Q: The target is the BFN domain-containing protein from Archaea, shown here as a sequence that may be one domain of it: MPDELPDTDEEYVLAKISYVGFADPRGQEGIVKLKTFEGKEFPMRAFSGEVARHILRFRDGDKNTIPTIYNLVEEIAVIQDLLLMEVRVYQSGSVLRANLYFKSRKENLVLRNYRASDSIALAAYYDVPIKVRKKLFEEAIQQ
The starting binder is an antibody Fv, heavy then light, with each chain numbered sequentially: VH: QVQLVQSGAEVKKPGSSVKVSCKVSGGSFSLSIINWVRQAPGQGLEWMGRILPIDDSTNYAQKFQGRVTITADESTSTAYMELSSLRSEDTAVYYCARQRPPRNVFIWGQGTMVTVSS VL: DIQMTQSPSSLSASVGDRVTITCQASQDIRSRLNWYQHKPGKAPNLLISDANKLQTGVPSRFSGSGSGTHFTFTISSLQPEDIATYYCQHNYNFLSMTFGQGTKLEIK

Predicted starting complex, target first:
């Protein structure tokens, strides 16, 4: 469980992926930046190059070239009548975590404490909102 | 495979209401987003609103807020759009359109002509 | 609310001409923009999804480009059957499905 109860919508702000790239020429480490619609920016490191490449291809609309784990999540979600609605990113200790918000037959279903990188890639796959805890934009975190 | 079949044409008097149905077959209804779009003669396509049947949440265009009600019946896999206080400018073809996230492909119903005449 | 502004509102061109239509979004929508062809009496026909993904069965003379807030739709060589109204449409956040005002295309 995170140290805070970060599930209230008022504590979060809508963000978008403003940049995806790599920290090295061989593309082994990814960089992602999130930006609010007001222009506040939150850079993220510690993405694998593979995750960054998935985000890039999903943003280009490529969701079906050789199925990956993201396609598997969609397939299982469809079988279980689950729909991903949004992803919320927050800090837990020194690391970034995320909660996944699904709907399930008129119920809200929250899956908690996933890696922020994987969760942002899943949000890009689904084309659903990414929300970021407001506190993160006021305090830089160490990557 | 996914098909949307809408109810038939209607003629209505000003001040009345119309309720158009949209039956979805060949795919998951609950995971769909069902949009309603209309086109009046000589006019562009106009989004009216949408429903997400899994939780019945709706979102309506500001222009139609207060006059449009979109509902869903999961047991029959049918969405409905009801437009009240009809005026002559509501004469249009009304379409339903279905999307299933994360896929950005829309499947359209055949359209329902609604004529409002005094 | 995301506003979509199309330009021009109408266009007259000859068979074989290159036709270009633009669409501007009021905010960054990445590539979440579709192009539709609409002929009277028919359902809207999706030509291009996600700014540049040509749909199956759509002739290769149709193309799209752009990202962010500025998008372009092109017919490389206009054909008589391309008489229609063309719309851009976003579904950036799945909460709404807003169309541009449309571009009526006529052939001289």
């Amino acid at each position: 469980m995170p140290d805070e109860l970060p599930d209230t919508d008022e504590e979060y702000v809508l963000a978008k992926i403003s940049y995806v790239g790599f920290a090295d020429p061989r593309g082994q480490e990814g960089i992602v930046k999130l930006k609010t619609f007001e222009g506040k920016e939150f850079p993220m490191r510690a993405f694998s190059g593979e995750v960054a490449r998935h985000i890039l291809r999903f943003r280009d609309g490529d969701k079906n070239t050789i199925p990956t784990i993201y396609n598997l999540v969609e397939e299982i979600a469809v079988i279980q009548d689950l729909l991903l609605m949004e992803v919320r990113v927050y800090q837990s200790g020194s690391v970034l975590r995320a909660n996944l918000y699904f709907k399930s037959r008129k119920e809200n279903l929250v899956l908690r404490n996933y890696r922020a990188s994987d969760s942002i890639a899943l949000a890009a796959y689904y084309d659903v909102p990414i929300k970021v805890r407001k506190k993160l934009f006021e305090e830089a975190i160490q990557q | 495979q996914v098909q949307l079949v809408q109810s038939g044409a209607e003629v209505k008097k000003p001040g009345s209401s119309v309720k158009v149905s949209c039956k979805v077959s060949g795919g998951s209804f609950s995971l769909s987003i069902i949009n309603w779009v209309r086109q009046a003669p000589g006019q562009g396509l106009e989004w009216m609103g949408r429903i997400l049947p899994i939780d019945d949440s709706t979102n309506y265009a500001q222009k139609f807020q207060g006059r449009v009600t979109i509902t869903a019946d999961e047991s029959t896999s049918t969405a409905y759009m009801e437009l009240s206080s009809l005026r002559s400018e509501d004469t249009a073809v009304y379409y339903c359109a279905r999307q299933r996230p994360p896929r950005n492909v829309f499947i359209w119903g055949q359209g329902t002509m609604v004529t409002v005449s005094s | 609310d995301i506003q979509m502004t199309q330009s021009p509102s109408s266009l007259s061109a000859s068979v074989g001409d290159r036709v270009t239509i633009t669409c501007q979004a009021s905010q960054d929508i990445r590539s979440r923009l579709n192009w539709y062809q609409h002929k009277p009496g028919k359902a809207p026909n999706l030509l291009i999804s996600d700014a540049n993904k040509l749909q199956t069965g759509v002739p290769s003379r149709f193309s799209g480009s752009g990202s962010g807030t500025h998008f372009t739709f092109t017919i490389s060589s206009l054909q008589p059957e391309d008489i229609a109204t063309y719309y851009c449409q976003h579904n950036y956040n799945f909460l709404s499905m807003t169309f541009g005002q449309g571009t009526k295309l006529e052939i001289k």
Every effect on binding discussed here is a computed interface score, not an experimental result, and the structures are modelled too. The first variant is heavy Pro53Phe, in CDR-H2, where Pro53 has no steady contact with the target. Does it enhance binding of the binder to the target?

A: No, binding is predicted to be unaltered, so the working design stays as it is. Phe53 finds no steady target contact either. Nearby, heavy Ile54 gains contact with target Leu83, while heavy Arg100 loses its salt bridge with target Glu74. An aromatic ring seems to have little to work with at this position.

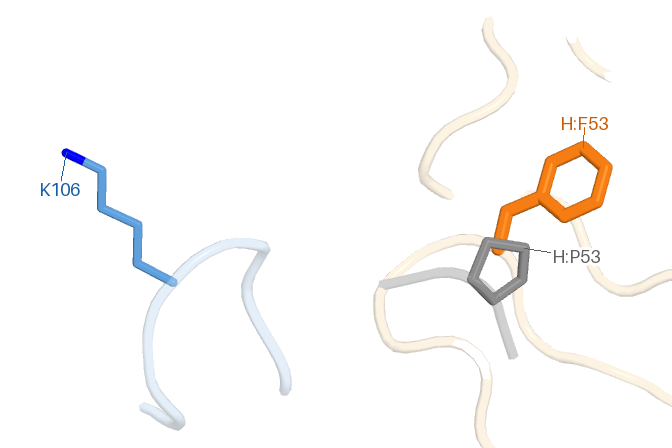
Heavy Pro53Phe in close-up, with the old side chain in gray, the new one in orange and target Lys106 in blue. Dashes in these pictures mark polar contacts in a single prediction; a bond that most other predictions lack is treated as absent in the text.

Q: Next come two changes together, heavy Asp55Leu + light Asp50Ser. Heavy Asp55, in CDR-H2, packs against target Lys103 and forms a salt bridge with it. Light Asp50, in CDR-L2, only grazes target Gly61. Does the pair make this a weaker binder of the target?

A: Yes, much weaker by prediction, and neither change is kept. The model doesn't place Leu55 or Ser50 reliably, so no new contacts can be read. Leucine can't offer Lys103 a negative charge, which probably contributes, but the pair doesn't show how much each change matters.

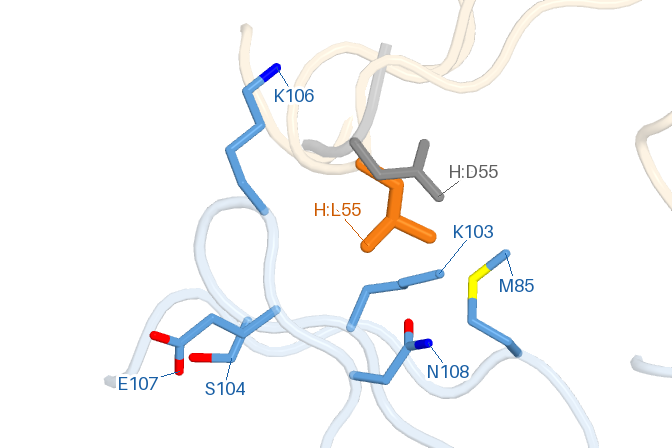
Heavy Asp55Leu laid onto the earlier design's pose, near target Lys103, Ser104 and Lys106.

Q: Heavy Pro102Glu is in CDR-H3. Pro102 packs against target Glu74, Tyr125 and Tyr126, and its backbone hydrogen-bonds to target Lys63. Does the change weaken or strengthen binding to the target?

A: It weakens it, by a large predicted margin, and Pro102 stays. The position of Glu102 is too uncertain to assign contacts. A likely factor is that a charged side chain replaces a nonpolar one, right beside the acidic Glu74.

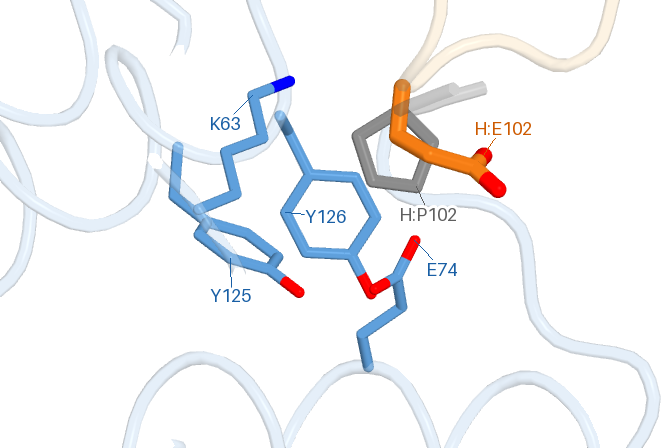
Heavy Pro102Glu in close-up, with target Lys63, Glu74, Tyr125 and Tyr126.

Q: Heavy Gln99Gly is also in CDR-H3. Gln99 has no steady contact with the target. What's the change likely to do to binding?

A: Likely enhance it. The predicted gain is plain, and Gln99Gly becomes part of the working design. Gly99 doesn't touch the target steadily either. The one new contact is elsewhere: heavy Ser28 now hydrogen-bonds to target Asp81. Any benefit of the glycine itself is presumably indirect, and the contacts don't show how it arises.

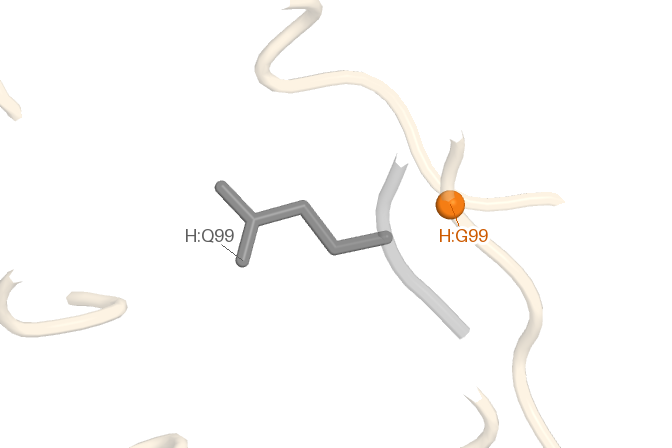
Heavy Gln99Gly in close-up, with no target residue near enough to be drawn.

Q: With Gly99 in place, the next variant is heavy Pro102Ala. Pro102 still packs against target Glu74, Tyr125 and Tyr126. What's the effect on binding to the target?

A: Negative, and the predicted loss is large, so Pro102 stays. Ala102 isn't placed well enough to read its contacts. Alanine is nonpolar and uncharged, so an unwanted charge can't be the whole story at this position. Both replacements lack proline's particular nonpolar bulk, and that is the likelier common thread.

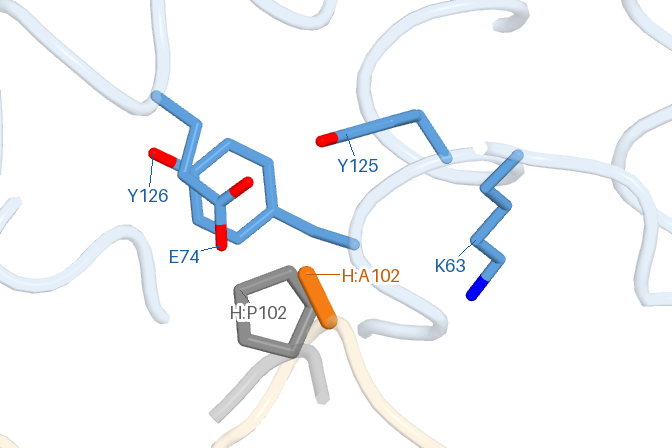
Heavy Pro102Ala in close-up, with target Lys63, Glu74, Tyr125 and Tyr126.

Q: Heavy Ile54Asp is in CDR-H2. Ile54 packs against target Lys103 and Ser104. Does this variant enhance binding of the binder to the target?

A: No, it is predicted to reduce binding greatly, and Ile54 is retained. The model gives Asp54 no dependable position. The new negative charge might look suited to a site with Lys103 and Arg105, but the prediction doesn't bear that out. The loss of a greasy side chain is probably the larger effect.

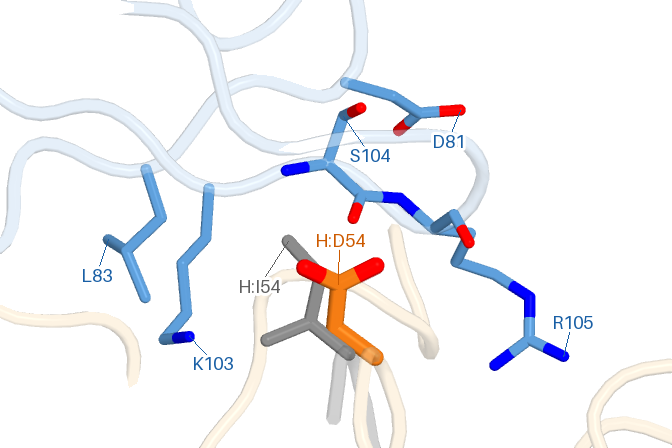
Heavy Ile54Asp laid onto the earlier design's pose, near target Leu83, Lys103, Ser104 and Arg105.

Q: Heavy Ser28Gly is in CDR-H1. Ser28 hydrogen-bonds to target Asp81. Does the change make this binder a weaker binder of the target?

A: Yes, far weaker by prediction, and Ser28 stays. Gly28 has no steady target contact. Heavy Leu52 and Pro101 both gain contact with target Leu83, but heavy Glu74 no longer packs against target Arg105, and heavy Arg100 loses its salt bridge with target Glu74. Glycine has no side chain to offer Asp81 a polar partner, which probably accounts for part of the loss.

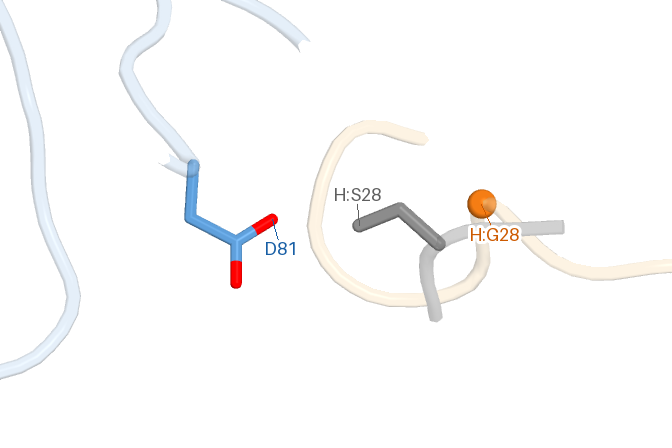
Heavy Ser28Gly in close-up, with target Asp81.

Q: Two heavy-chain changes come together next, Leu31Phe + Arg100Asn. Leu31, in CDR-H1, packs against target Val78, Asp81, Leu82 and Leu83. Arg100, in CDR-H3, forms a salt bridge with target Glu74 and packs against Val78. Does the pair weaken or strengthen binding to the target?

A: It weakens it, and the predicted drop is large, so both original residues remain. Neither Phe31 nor Asn100 is positioned reliably. Asparagine is neutral and can't keep a salt bridge with Glu74, a plausible part of the cost. Whether Phe31 also does harm can't be told from this pair.

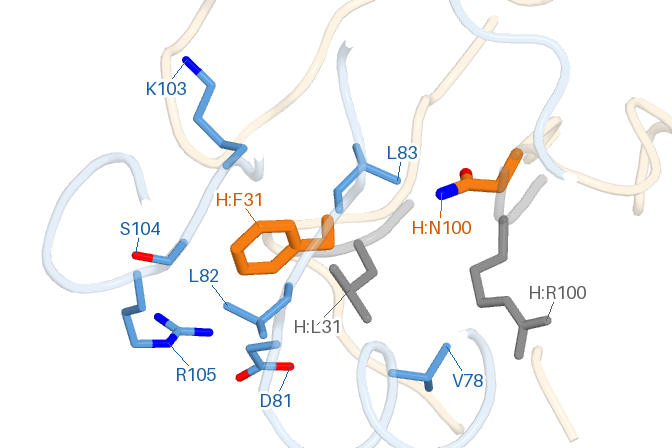
Heavy Leu31Phe and Arg100Asn in close-up, with target Val78, Asp81, Leu82 and Leu83 among the residues drawn.

Q: Heavy Pro102Ala returns, now with light Ser31Gln in CDR-L1. Heavy Pro102 packs against target Glu74, Tyr125 and Tyr126, while light Ser31 makes slight contact with target Arg59 and Asp60. What's the pair likely to do to binding?

A: Likely diminish it, and by a lot, so the working design is unchanged. This time Ala102 can be placed. It keeps Tyr125 and Tyr126 but not Glu74. Light Gln31 touches Arg59 and Asp60 as lightly as serine does. Heavy Pro101 gains Leu83, but heavy Ser28, Arg100 and Arg103 lose polar contacts with Asp81, Glu74 and Asn64. The smaller alanine again fits the loss, though glutamine's share is unknown.

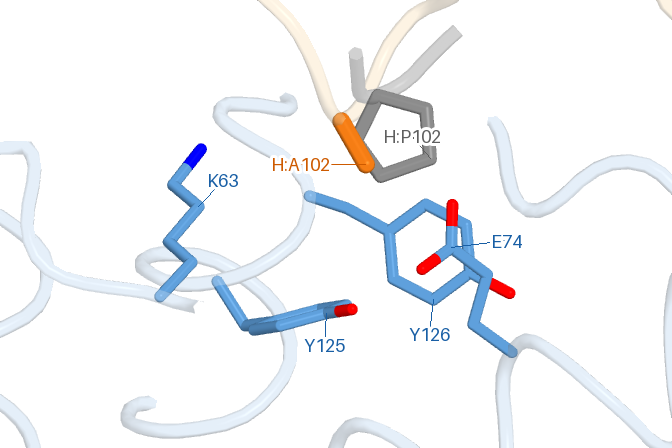
Heavy Pro102Ala in close-up, from the variant that also carries light Ser31Gln, with target Lys63, Glu74, Tyr125 and Tyr126.

Q: Heavy Leu52Val + Ile54Phe changes two CDR-H2 residues. Leu52 just brushes target Met85, and Ile54 packs against target Lys103 and Ser104. What's the effect on binding to the target?

A: Negative, with a large predicted loss, and neither change is carried forward. The model settles on no clear position for Val52 or Phe54. Phenylalanine is nonpolar like isoleucine, so greasiness alone may not be enough at position 54; shape and size may matter too. Since the changes come together, that remains a guess.

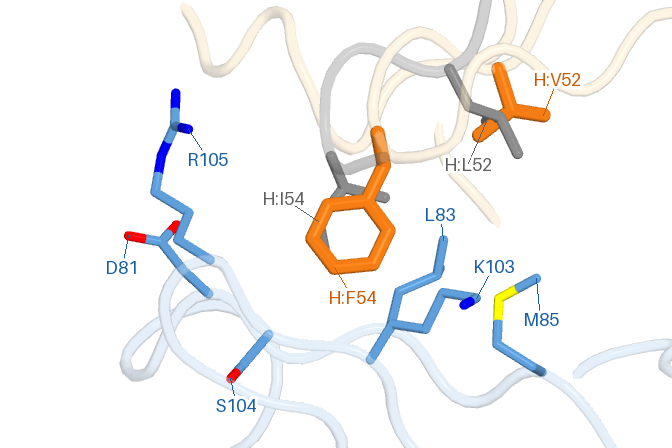
Heavy Leu52Val and Ile54Phe in close-up, with target Leu83, Met85, Lys103 and Ser104 among the residues drawn.

Q: Heavy Ser28Arg + light Arg32Ser pairs CDR-H1 with CDR-L1. Heavy Ser28 hydrogen-bonds to target Asp81. Light Arg32 packs against target Asp127 and forms a salt bridge with it, but also sits near the like-charged Lys63. Does this variant enhance binding of the binder to the target?

A: No, predicted binding is essentially unaltered, and the working design keeps Ser28 and Arg32. Heavy Arg28 packs against target Val78, and its side chain hydrogen-bonds to Val78's backbone. Light Ser32 has no steady contact. Heavy Leu52 gains Met85, while heavy Arg103 loses hydrogen bonds to Asn64 and Tyr125. Arginine's new polar contact may offset losses elsewhere, but the pair can't prove it.

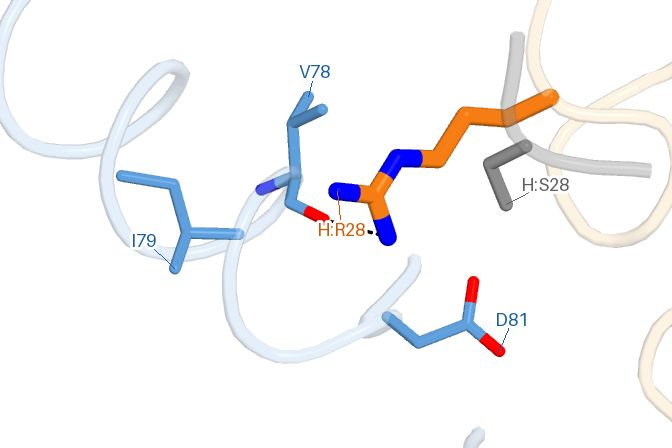
Heavy Ser28Arg in close-up, with target Val78, Ile79 and Asp81.

Q: Light Tyr92Glu is in CDR-L3. Tyr92 has no steady contact with the target. Does the change make this binder a weaker binder of the target?

A: No, a stronger one, by a plain predicted margin, so Tyr92Glu joins the working design. The direct contacts don't explain it: Glu92 sits near target Asp127, which is also negative and should if anything repel it. Other residues gain contacts, with heavy Pro101 reaching Leu83, light Ser31 hydrogen-bonding to Asp60 and light Asp50 packing against Gly61. The benefit may come through those, but that is uncertain.

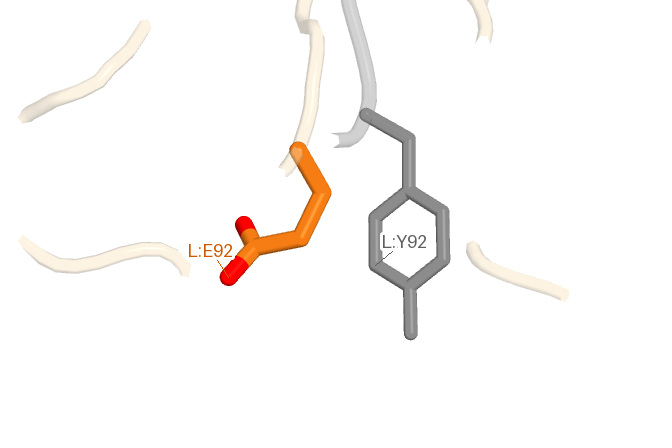
Light Tyr92Glu in close-up, with no target residue near enough to be drawn.

Q: Heavy Leu31Ile revisits CDR-H1 with a single change. Leu31 packs against target Val78, Asp81, Leu82 and Leu83. Does it weaken or strengthen binding to the target?

A: Neither; the prediction holds steady, and Leu31 stays. Ile31 packs against the same four residues, as expected for a nonpolar side chain of the same size. Heavy Leu52 gains Leu83 and light Lys53 gains Asp62, while heavy Ser30 and Glu74 lose packing with Arg105 and heavy Ile54 loses Leu83.

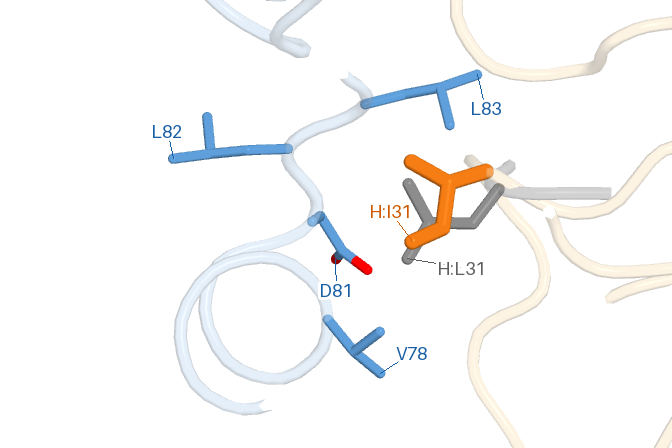
Heavy Leu31Ile in close-up, with target Val78, Asp81, Leu82 and Leu83.

Q: Heavy Asp55Lys tests CDR-H2 position 55 alone. Asp55 packs against target Lys103 and forms a salt bridge with it. What's the change likely to do to binding?

A: Likely diminish it severely, so Asp55 is kept. Lys55 has no trustworthy position in the model. Putting a positive charge where a negative one pairs with Lys103 should replace attraction with repulsion. This single change also supports the idea that losing Asp55 matters in the earlier leucine pair.

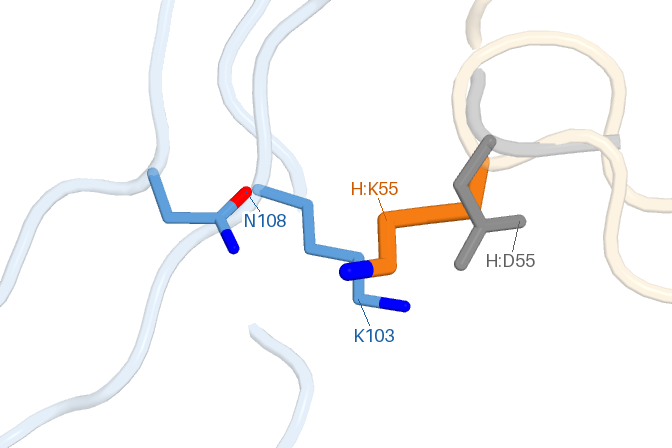
Heavy Asp55Lys laid onto the earlier design's pose, near target Lys103 and Asn108.

Q: Light Asn93Gly + Phe94Tyr changes two neighbors in CDR-L3. Asn93 barely meets target Asp127 and Val128, and Phe94 packs against target Met85 and Val128. What's the effect on binding to the target?

A: Positive, a plain predicted gain, and both changes enter the working design. Gly93 hydrogen-bonds to Asp127 through its backbone. Tyr94 keeps Met85 and Val128, adds Leu83, and its side chain hydrogen-bonds to Leu84's backbone. Tyrosine keeps an aromatic ring and adds a polar hydroxyl, which suits this mix of contacts, but the credit can't be divided between the two changes.

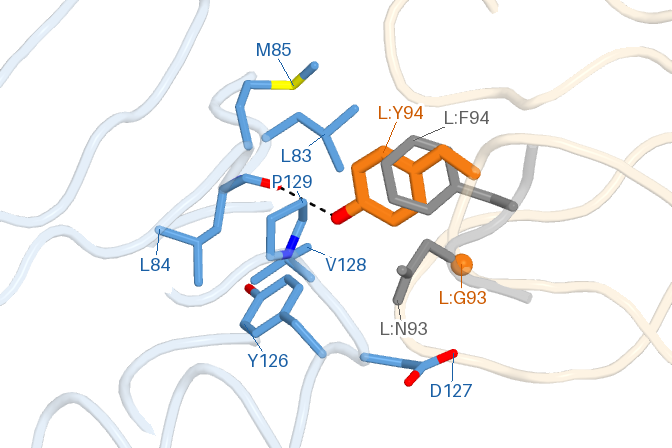
Light Asn93Gly and Phe94Tyr in close-up, with target Leu83, Leu84, Met85, Asp127 and Val128 among the residues drawn.

Q: Heavy Leu52Met is in CDR-H2, where Leu52 lightly touches target Met85. Does this variant enhance binding of the binder to the target?

A: No, predicted binding is unaltered, and Leu52 stays. Met52 makes only light contact with Leu83 and Met85. Heavy Pro53 gains a backbone hydrogen bond to Arg105, while heavy Ser30 loses its bond to Asp81 and both Leu31 and Ile54 lose Leu83. Swapping one flexible nonpolar side chain for another appears to matter little here.

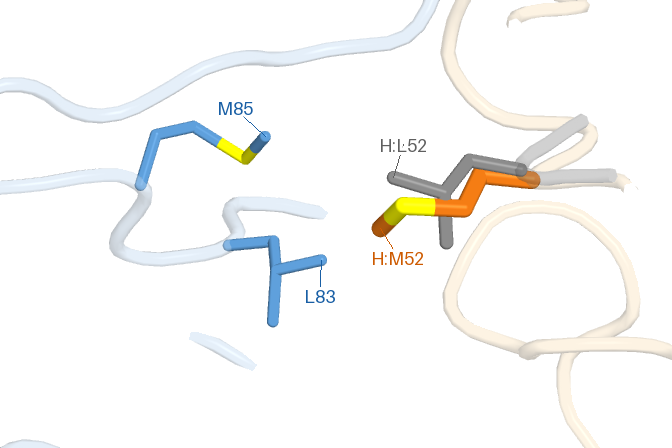
Heavy Leu52Met in close-up, with target Leu83 and Met85.

Q: Which design is the overall best?

A: The one carrying heavy Gln99Gly and light Tyr92Glu, Asn93Gly and Phe94Tyr. It is predicted to bind far better than the starting design. Its sequence is: VH: QVQLVQSGAEVKKPGSSVKVSCKVSGGSFSLSIINWVRQAPGQGLEWMGRILPIDDSTNYAQKFQGRVTITADESTSTAYMELSSLRSEDTAVYYCARGRPPRNVFIWGQGTMVTVSS VL: DIQMTQSPSSLSASVGDRVTITCQASQDIRSRLNWYQHKPGKAPNLLISDANKLQTGVPSRFSGSGSGTHFTFTISSLQPEDIATYYCQHNEGYLSMTFGQGTKLEIK

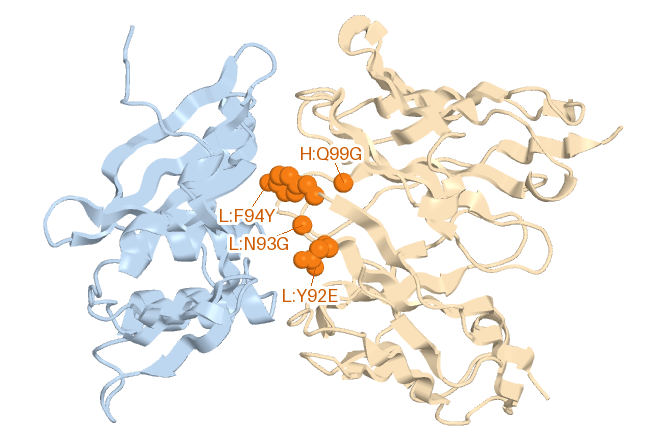
The whole final complex, with the target in pale blue, the binder in pale orange and the side chains that differ from the start as orange spheres.

Q: What does this target want from a binder?

A: The predictions favor a nonpolar core ringed by matched charges. On the heavy chain, keep Pro102 against Glu74, Tyr125 and Tyr126: both glutamate and alanine cost a great deal there. Keep Asp55 opposite Lys103, and avoid a positive charge at that position. Position 54 favors isoleucine over aspartate; phenylalanine is doubtful, having been tried only alongside Leu52Val. Position 31 accepts leucine or isoleucine, while phenylalanine is unresolved. Position 52 tolerates methionine.

At heavy position 28, favor a side chain capable of polar contact: serine works, glycine does not, and arginine is tolerated at least alongside light Arg32Ser. Heavy Arg100 and Arg103 suit acidic Glu74, though Arg100 was changed only in a pair and Arg103 never. On the light chain, Gly93 and Tyr94 together favor the Asp127 and Leu83 to Met85 region. Finally, heavy Gly99 and light Glu92 are reminders that a residue with little or no favorable contact of its own can still improve the prediction, for reasons the contacts leave open.